Interviewer: The target is a DUF7574 domain-containing protein from Actinomycetes, possibly a single domain of it: MRANIYFSPEKSGLSIVGELDFSDGNYCFNYTVVWQNNTTHRLYMADDAGCSCPSPFEDTAIGDLTEITTPQVLITHLNKRFAAASNPSCDLGDIGALIQKARDIGNFTIDRAA

The starting design is a nanobody, numbered sequentially along its chain: EVQLQASGGGFVQPGGSLRLSCAASGYDFSKYIMGWFRQAPGKEREFVSAINKKSGSRTYYADSVKGRFTISRDNSKNTVYLQMNSLRAEDTATYYCAPLPLLGGGQGAGGYDYWGQGTQVTVSS

In silico complex, binder last:
């Protein structure tokens, strides 16, 4: 069985830190999800949206995820998404809580190999 | 405190039916996708089914259970159900419910025991 990183993130070595829905939440979805790699503790995000699609993130591979290299990357992305949404299920409190959790648990250290 | 109490398991012959229930408390049930997972001895936990938040208008199923299992929810009772028909020996497992997505990260991958005790389903002739 192909593992879905949303329903079974652990099979890909990931944990979901949180999600936000920028849709109105009943028929369609419009998610931003933040994952953490269980080994490195680095953070990643991706968006997915659908109205009649079978599964959130069904076609999303680990390589499709965007690394959150600093908290500002996440803040900027979420503010842009919220500003573009017309009737989002999430609110600014939800956004703030996800940002704070990411700051608290994320590994933002810079690799020195290069 | 989030608490999830799955029930309705039992012993059944192949081809039989069972209906599982999962009563939830300690959070705003209607605002979350709810899911069923199962784990057989010696195997990893696997996804079984999920139902969208609020109305539950969208449902999701693992390929192995499509057409045989039906998930539903009753927000007035904070309860999610799994109707299991045409049961097979390979459906034998402990079944668990949880709000989705399974939250983790940090010092303990979420720090909750969302799984509770689960409910045992045994399909055997």
């Amino acid at each position: 069985m192909r593992a879905n990183i949303y329903f079974s993130p652990e099979k890909s070595g990931l944990s979901i830190v949180g999600e936000l829905d920028f849709s109105d939440g009943n028929y369609c979805f419009n998610y931003t999800v933040v994952w953490q790699n269980n080994t490195t503790h680095r953070l990643y995000m991706a968006d997915d949206a659908g109205c009649s699609c079978p599964s959130p993130f069904e076609d999303t591979a680990i390589g499709d995820l965007t690394e959150i290299t600093t908290p500002q990357v996440l803040i900027t992305h979420l503010n842009k998404r919220f500003a573009a949404a017309s009737n989002p299920s999430c609110d600014l409190g939800d956004i703030g809580a996800l940002i704070q959790k990411a700051r608290d648990i994320g590994n933002f250290t810079i690799d020195r190999a290069a | 405190e989030v608490q999830l109490q799955a029930s309705g398991g039992g012993f059944v012959q192949p081809g039989g039916s069972l209906r599982l229930s999962c009563a939830a408390s300690g959070y705003d049930f209607s605002k979350y996708i709810m899911g069923w997972f199962r784990q057989a001895p010696g195997k990893e936990r696997e996804f079984v089914s999920a139902i969208n938040k609020k109305s539950g208008s969208r449902t999701y199923y693992a390929d192995s259970v499509k057409g045989r299992f039906t998930i539903s929810r009753d927000n007035s009772k904070n309860t999610v159900y799994l109707q299991m028909n045409s049961l097979r020996a390979e459906d034998t497992a402990t079944y668990y419910c949880a709000p989705l997505p399974l939250l983790g990260g940090g010092q303990g991958a979420g720090g909750y025991d969302y799984w509770g005790q689960g409910t045992q389903v045994t399909v055997s002739s």

How does it sit?

Designer: Its Phe47, Ala50, Tyr60 and Leu100 gather around target Phe7. In CDR2, Lys53 forms a salt bridge with target Asp21, while CDR3 runs past target Ile16. All structures and changes in binding here are computed, not measured.

Interviewer: The first step changes glycine 104 to aspartate and glycine 105 to methionine, in CDR3. What happens?

Designer: The pair is predicted to be damaging. The backbone of Gly104 hydrogen-bonds to target Ile16 and Lys101, and Gly105 grazes the surface. The variant has no reliable pose, so neither replacement can be singled out.

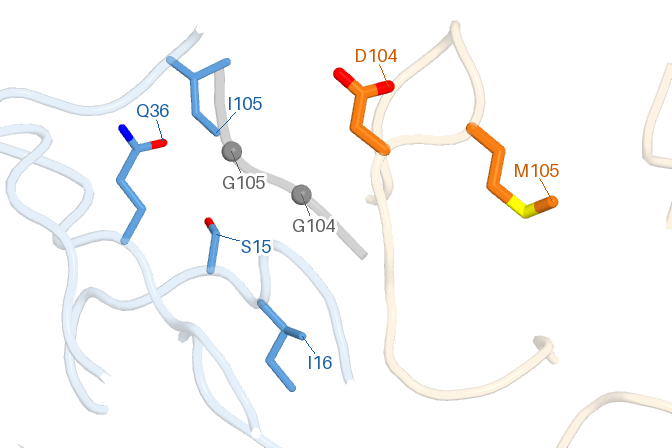
Glycine 104 to aspartate and glycine 105 to methionine near target Ile16 and Gln36, with old side chains gray, new ones orange and target residues blue. The close-ups each come from a single predicted structure, whose polar contacts are dashed; the description keeps to bonds found in a majority of the models.

Interviewer: What about serine 55 to tryptophan, in CDR2?

Designer: It is predicted to be tolerated, without gain, and is not kept. Neither side chain holds a steady contact, which may explain why so much added bulk matters little. Elsewhere, binder Gly106 loses its hydrogen bond to target Gln36.

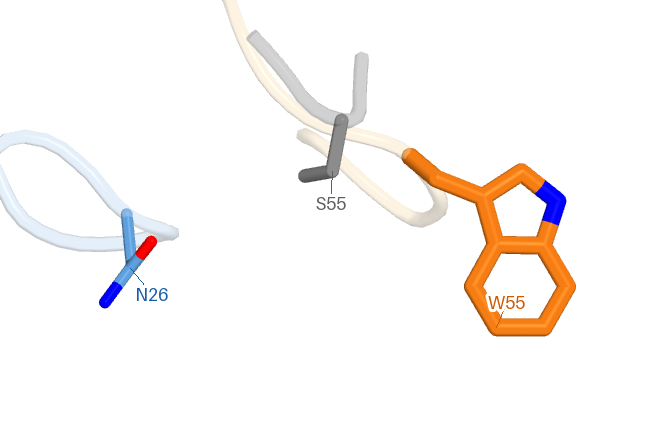
Serine 55 to tryptophan, with target Asn26.

Interviewer: And leucine 100 to phenylalanine with leucine 102 to phenylalanine, in CDR3?

Designer: The modelled interaction gets weaker. Leu100 rests against target Phe7, and Leu102 brushes target Phe7 and Ile16. The rings may be too bulky, but there is no dependable pose to confirm that.

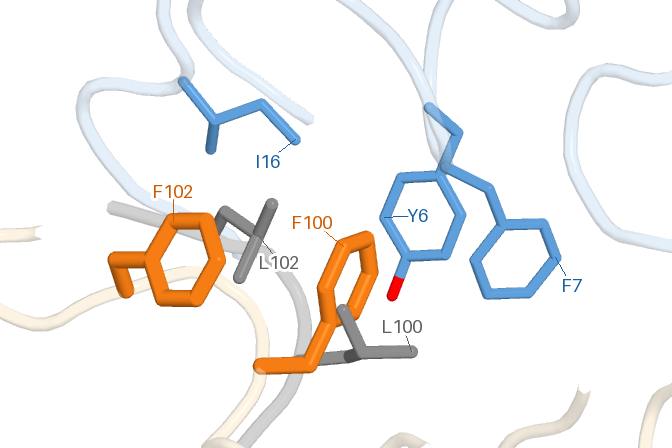
Leucines 100 and 102 to phenylalanine, with target Tyr6, Phe7 and Ile16.

Interviewer: Next, arginine 58 to glycine in CDR2, with leucine 102 to alanine?

Designer: This is predicted to diminish binding. Arg58 lies against target Cys53 and hydrogen-bonds to its backbone. Both replacements strip away side chain atoms that could touch the target, and the variant finds no clear placement.

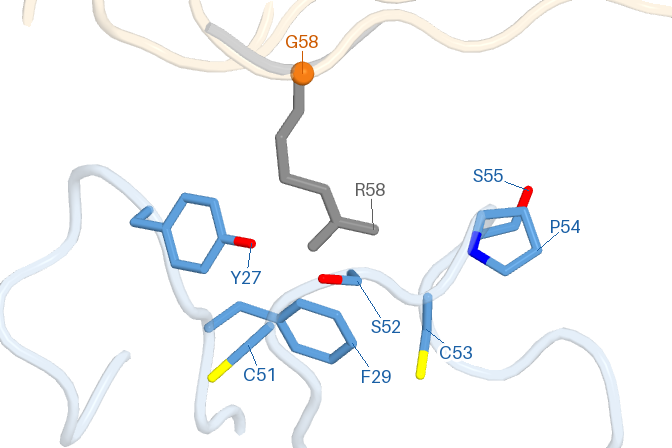
Arginine 58 to glycine, with target Cys51, Ser52 and Cys53.

Interviewer: How about asparagine 52 to glutamate and arginine 58 to methionine, both in CDR2?

Designer: That is predicted to be advantageous, and it becomes the working design. Where Asn52 has no steady partner, Glu52 hydrogen-bonds to target Tyr31. Met58 trades the Cys53 contacts for packing against target Phe29, Cys51 and Ser52, and binder Ile33 now also meets Tyr31. A longer hydrogen-bond acceptor and a flexible nonpolar chain plausibly suit this aromatic patch, though the credit cannot be divided.

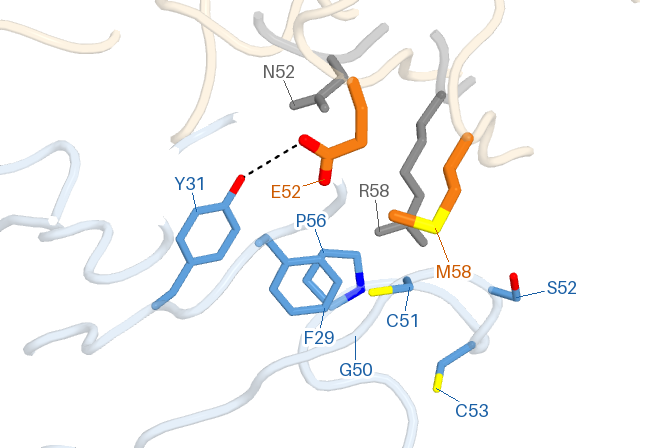
Asparagine 52 to glutamate and arginine 58 to methionine, with target Phe29, Tyr31 and Cys51.

Interviewer: From there, glycine 105 to glutamine?

Designer: The replacement is predicted to be damaging. Neither residue steadily touches the target, so the contacts don't explain it. The loop may need glycine's backbone freedom.

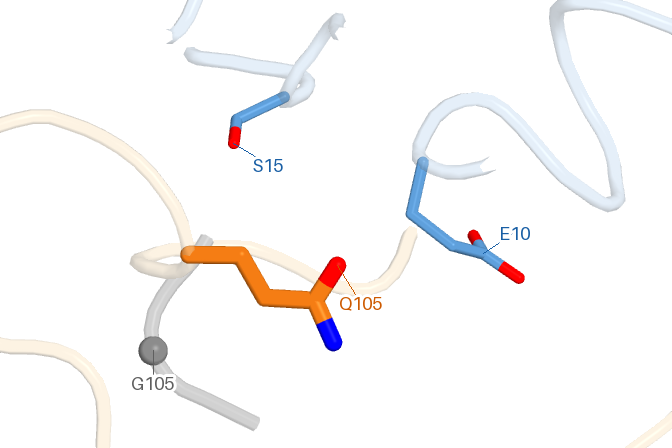
Glycine 105 to glutamine, with target Glu10 and Ser15.

Interviewer: And glycine 105 to glutamine together with leucine 102 to alanine?

Designer: The modelled interaction gets much weaker. Ala102 loses leucine's light touch on target Ile16, and Gln105 only skims target Lys101. Binder Pro101 and Leu103 come away from target Tyr6 and Ile16 respectively, although binder Arg45 gains a hydrogen bond to target Lys11. Since this fares worse than the glutamine alone, Leu102 may help support the loop.

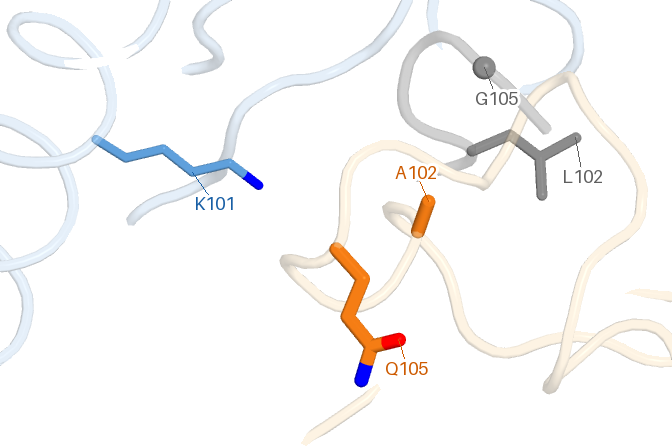
Glycine 105 to glutamine and leucine 102 to alanine, with target Lys101.

Interviewer: What of isoleucine 33 to tyrosine, in CDR1, with lysine 53 to asparagine?

Designer: This step is predicted to be severely damaging. Ile33 sits against target Tyr6 and Tyr31, and Lys53 pairs with target Asp21. Neutral asparagine cannot form that salt bridge, and tyrosine may crowd the site, but no trustworthy pose emerges to check.

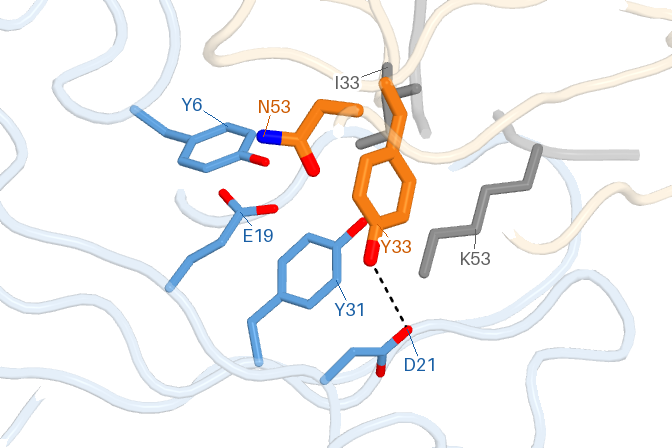
Isoleucine 33 to tyrosine and lysine 53 to asparagine, with target Tyr6, Asp21 and Tyr31.

Interviewer: And isoleucine 33 to methionine?

Designer: It is predicted to boost binding, and joins the working design. Met33 keeps target Tyr6 and Tyr31 and reaches Phe7 too, probably because an unbranched, flexible chain fits among the rings. Hydrogen bonds also appear elsewhere: from the binder's Arg45 backbone to target Lys11, and from its Lys54 and Ser57 to the backbones of target Asp24 and Asn26.

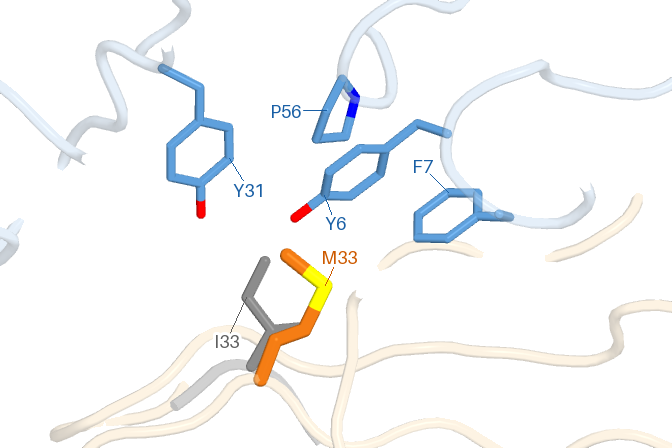
Isoleucine 33 to methionine, with target Tyr6, Phe7 and Tyr31.

Interviewer: What follows from methionine 58 to tyrosine with proline 101 to tyrosine, the latter in CDR3?

Designer: Predicted binding is greatly diminished. Met58 by now lies along target Tyr27, Cys28, Phe29 and Cys51; Tyr58 gives up Cys28 and Phe29 and picks up Ser52. Tyr101 keeps proline's contacts with target Tyr6, Ile16 and Glu19, adding a hydrogen bond to Tyr6's backbone. But the pose shifts, and despite other new contacts, the hydrogen bonds gained in the previous step vanish. The rings may fit only by displacing the nanobody.

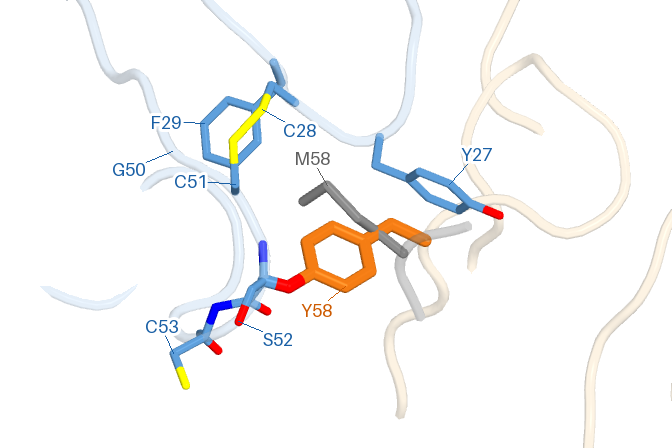
Methionine 58 to tyrosine, with target Tyr27, Cys28, Phe29 and Cys51.

Interviewer: Then serine 57 to threonine in CDR2, and glycine 106 to serine in CDR3?

Designer: They are predicted to be tolerated, and the working design stays as it is. Thr57 swaps the bond to target Asn26 for contact with Tyr27. Ser106 meets target His41, and its backbone bonds to target Gln36, which glycine only grazes. Gains and losses appear to balance.

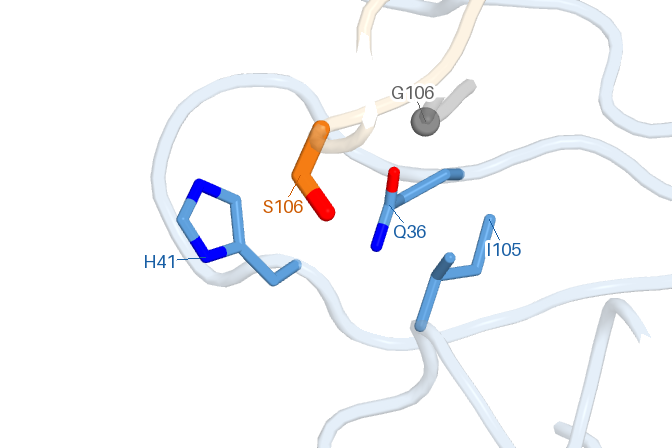
Glycine 106 to serine, with target Gln36, His41 and Ile105.

Interviewer: How do serine 57 to tyrosine and glycine 104 to lysine fare?

Designer: The modelled interaction is about unchanged, so neither is carried forward. Tyr57 likewise exchanges target Asn26 for Tyr27. Lys104 preserves the backbone bond to target Ile16, lies against target Ser15 and Ile105, and hydrogen-bonds to Gln36, while binder Arg45 loses its bond to target Lys11. So position 104 apparently need not be glycine.

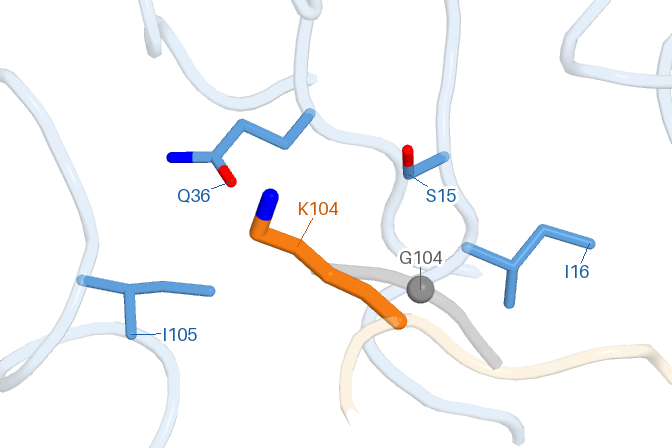
Glycine 104 to lysine, with target Ser15, Ile16, Gln36 and Ile105.

Interviewer: And lysine 53 to arginine, with leucine 103 to lysine in CDR3?

Designer: This is predicted to be damaging. Arg53 retains the salt bridge to target Asp21, but Lys103 hardly reaches target Ile16, where leucine packs, and binder Lys54 and Ser57 lose their hydrogen bonds. A charge may suit that nonpolar contact poorly, or the larger arginine may disturb CDR2.

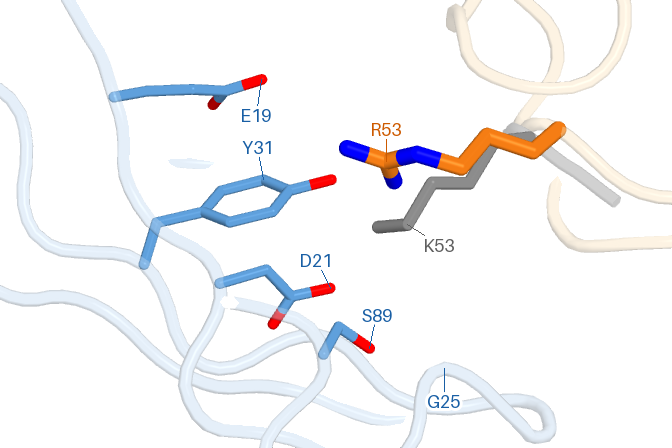
Lysine 53 to arginine, with target Glu19, Asp21 and Tyr31.

Interviewer: What about methionine 33 to arginine, with glutamine 107 to glycine in CDR3?

Designer: The modelled interaction gets far weaker. Arg33 hydrogen-bonds to target Tyr6 and Tyr31 and forms a salt bridge with Glu19, yet it leaves Phe7, and the bonds from binder Lys54 and Ser57 disappear. The new polar contacts may not repay the cost of placing a charge among rings. Position 107 has no steady contact either way, though glycine could loosen the loop.

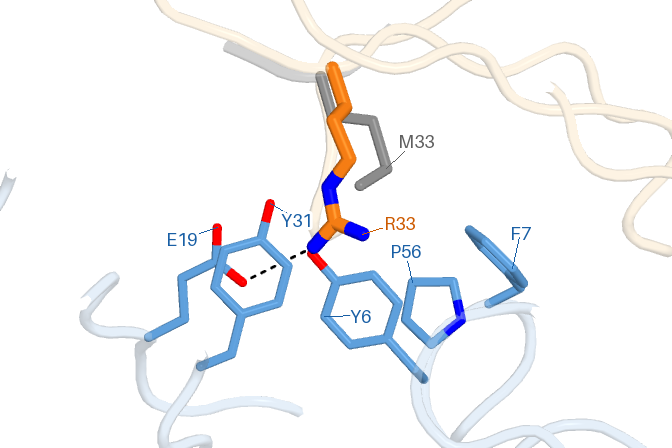
Methionine 33 to arginine, with target Tyr6, Phe7, Glu19 and Tyr31.

Interviewer: And lysine 53 to leucine?

Designer: That is predicted to diminish binding sharply. Leucine cannot pair with target Asp21, and the variant has no convincing pose. As the only replacement, it suggests that the salt bridge is an anchor.

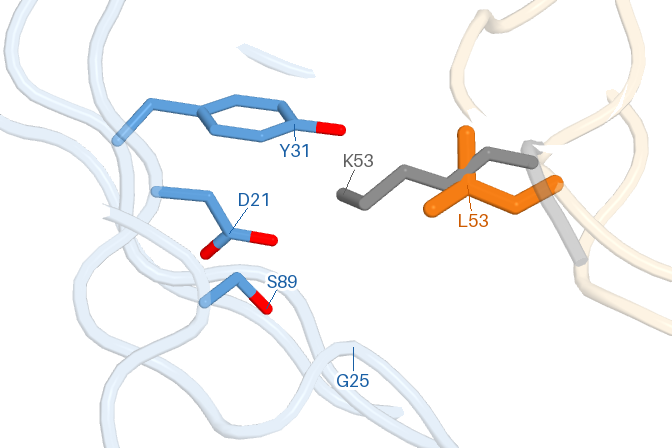
Lysine 53 to leucine, with target Asp21, Gly25 and Tyr31.

Interviewer: What happens with methionine 33 to phenylalanine and glycine 105 to proline?

Designer: The pair is predicted to be highly damaging. Phe33 touches target Tyr31 and Pro56 but loses Tyr6 and Phe7, and Pro105 gives up glycine's light contacts. Binder Glu52, Lys54 and Ser57 all lose their hydrogen bonds. Either the rigid ring or the constrained backbone could be responsible.

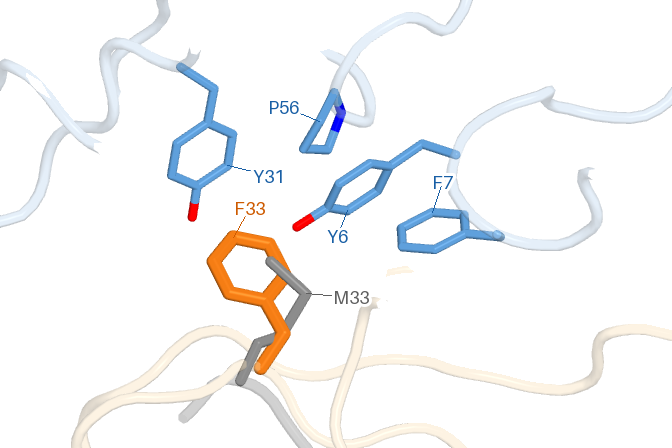
Methionine 33 to phenylalanine, with target Tyr6, Phe7, Tyr31 and Pro56.

Interviewer: Which design comes out best overall?

Designer: The one carrying isoleucine 33 to methionine, asparagine 52 to glutamate and arginine 58 to methionine. Its interface is modelled with confidence, and its predicted binding is far stronger than at the start: EVQLQASGGGFVQPGGSLRLSCAASGYDFSKYMMGWFRQAPGKEREFVSAIEKKSGSMTYYADSVKGRFTISRDNSKNTVYLQMNSLRAEDTATYYCAPLPLLGGGQGAGGYDYWGQGTQVTVSS

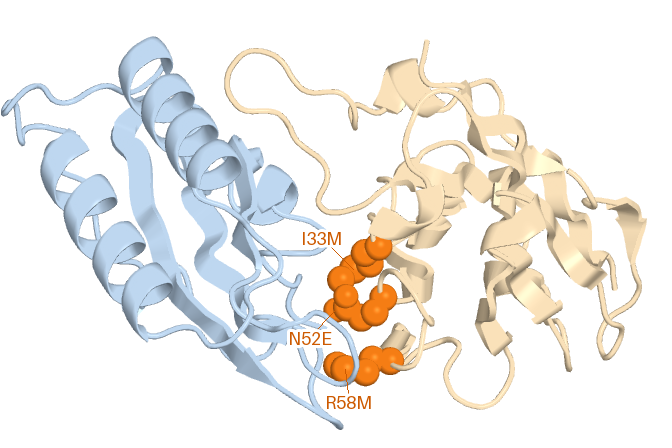
The whole final complex, with the target pale blue, the binder pale orange and the side chains that differ from the start as orange spheres.

Interviewer: So what does this target want from a binder?

Designer: The predictions favor nonpolar cover for target Phe7, from binder Met33, Phe47, Ala50, Tyr60 and Leu100. They favor flexible methionines at 33 and 58, a hydrogen-bond acceptor at 52 for target Tyr31, and a positive charge at 53 for target Asp21. In CDR3, Pro101, Leu103 and the backbone of 104 hold target Ile16. Binder Lys54 and Ser57 add hydrogen bonds, and framework Glu44 and Arg45 pair with target Lys11 and Glu10.

They disfavor removing the charge at 53 or replacing binder Gly105. On the less certain evidence of paired replacements, they also disfavor rings or arginine at 33, tyrosines at 58 and 101, and shortening Leu102. Extra contacts seem to help little when they unsettle those already in place.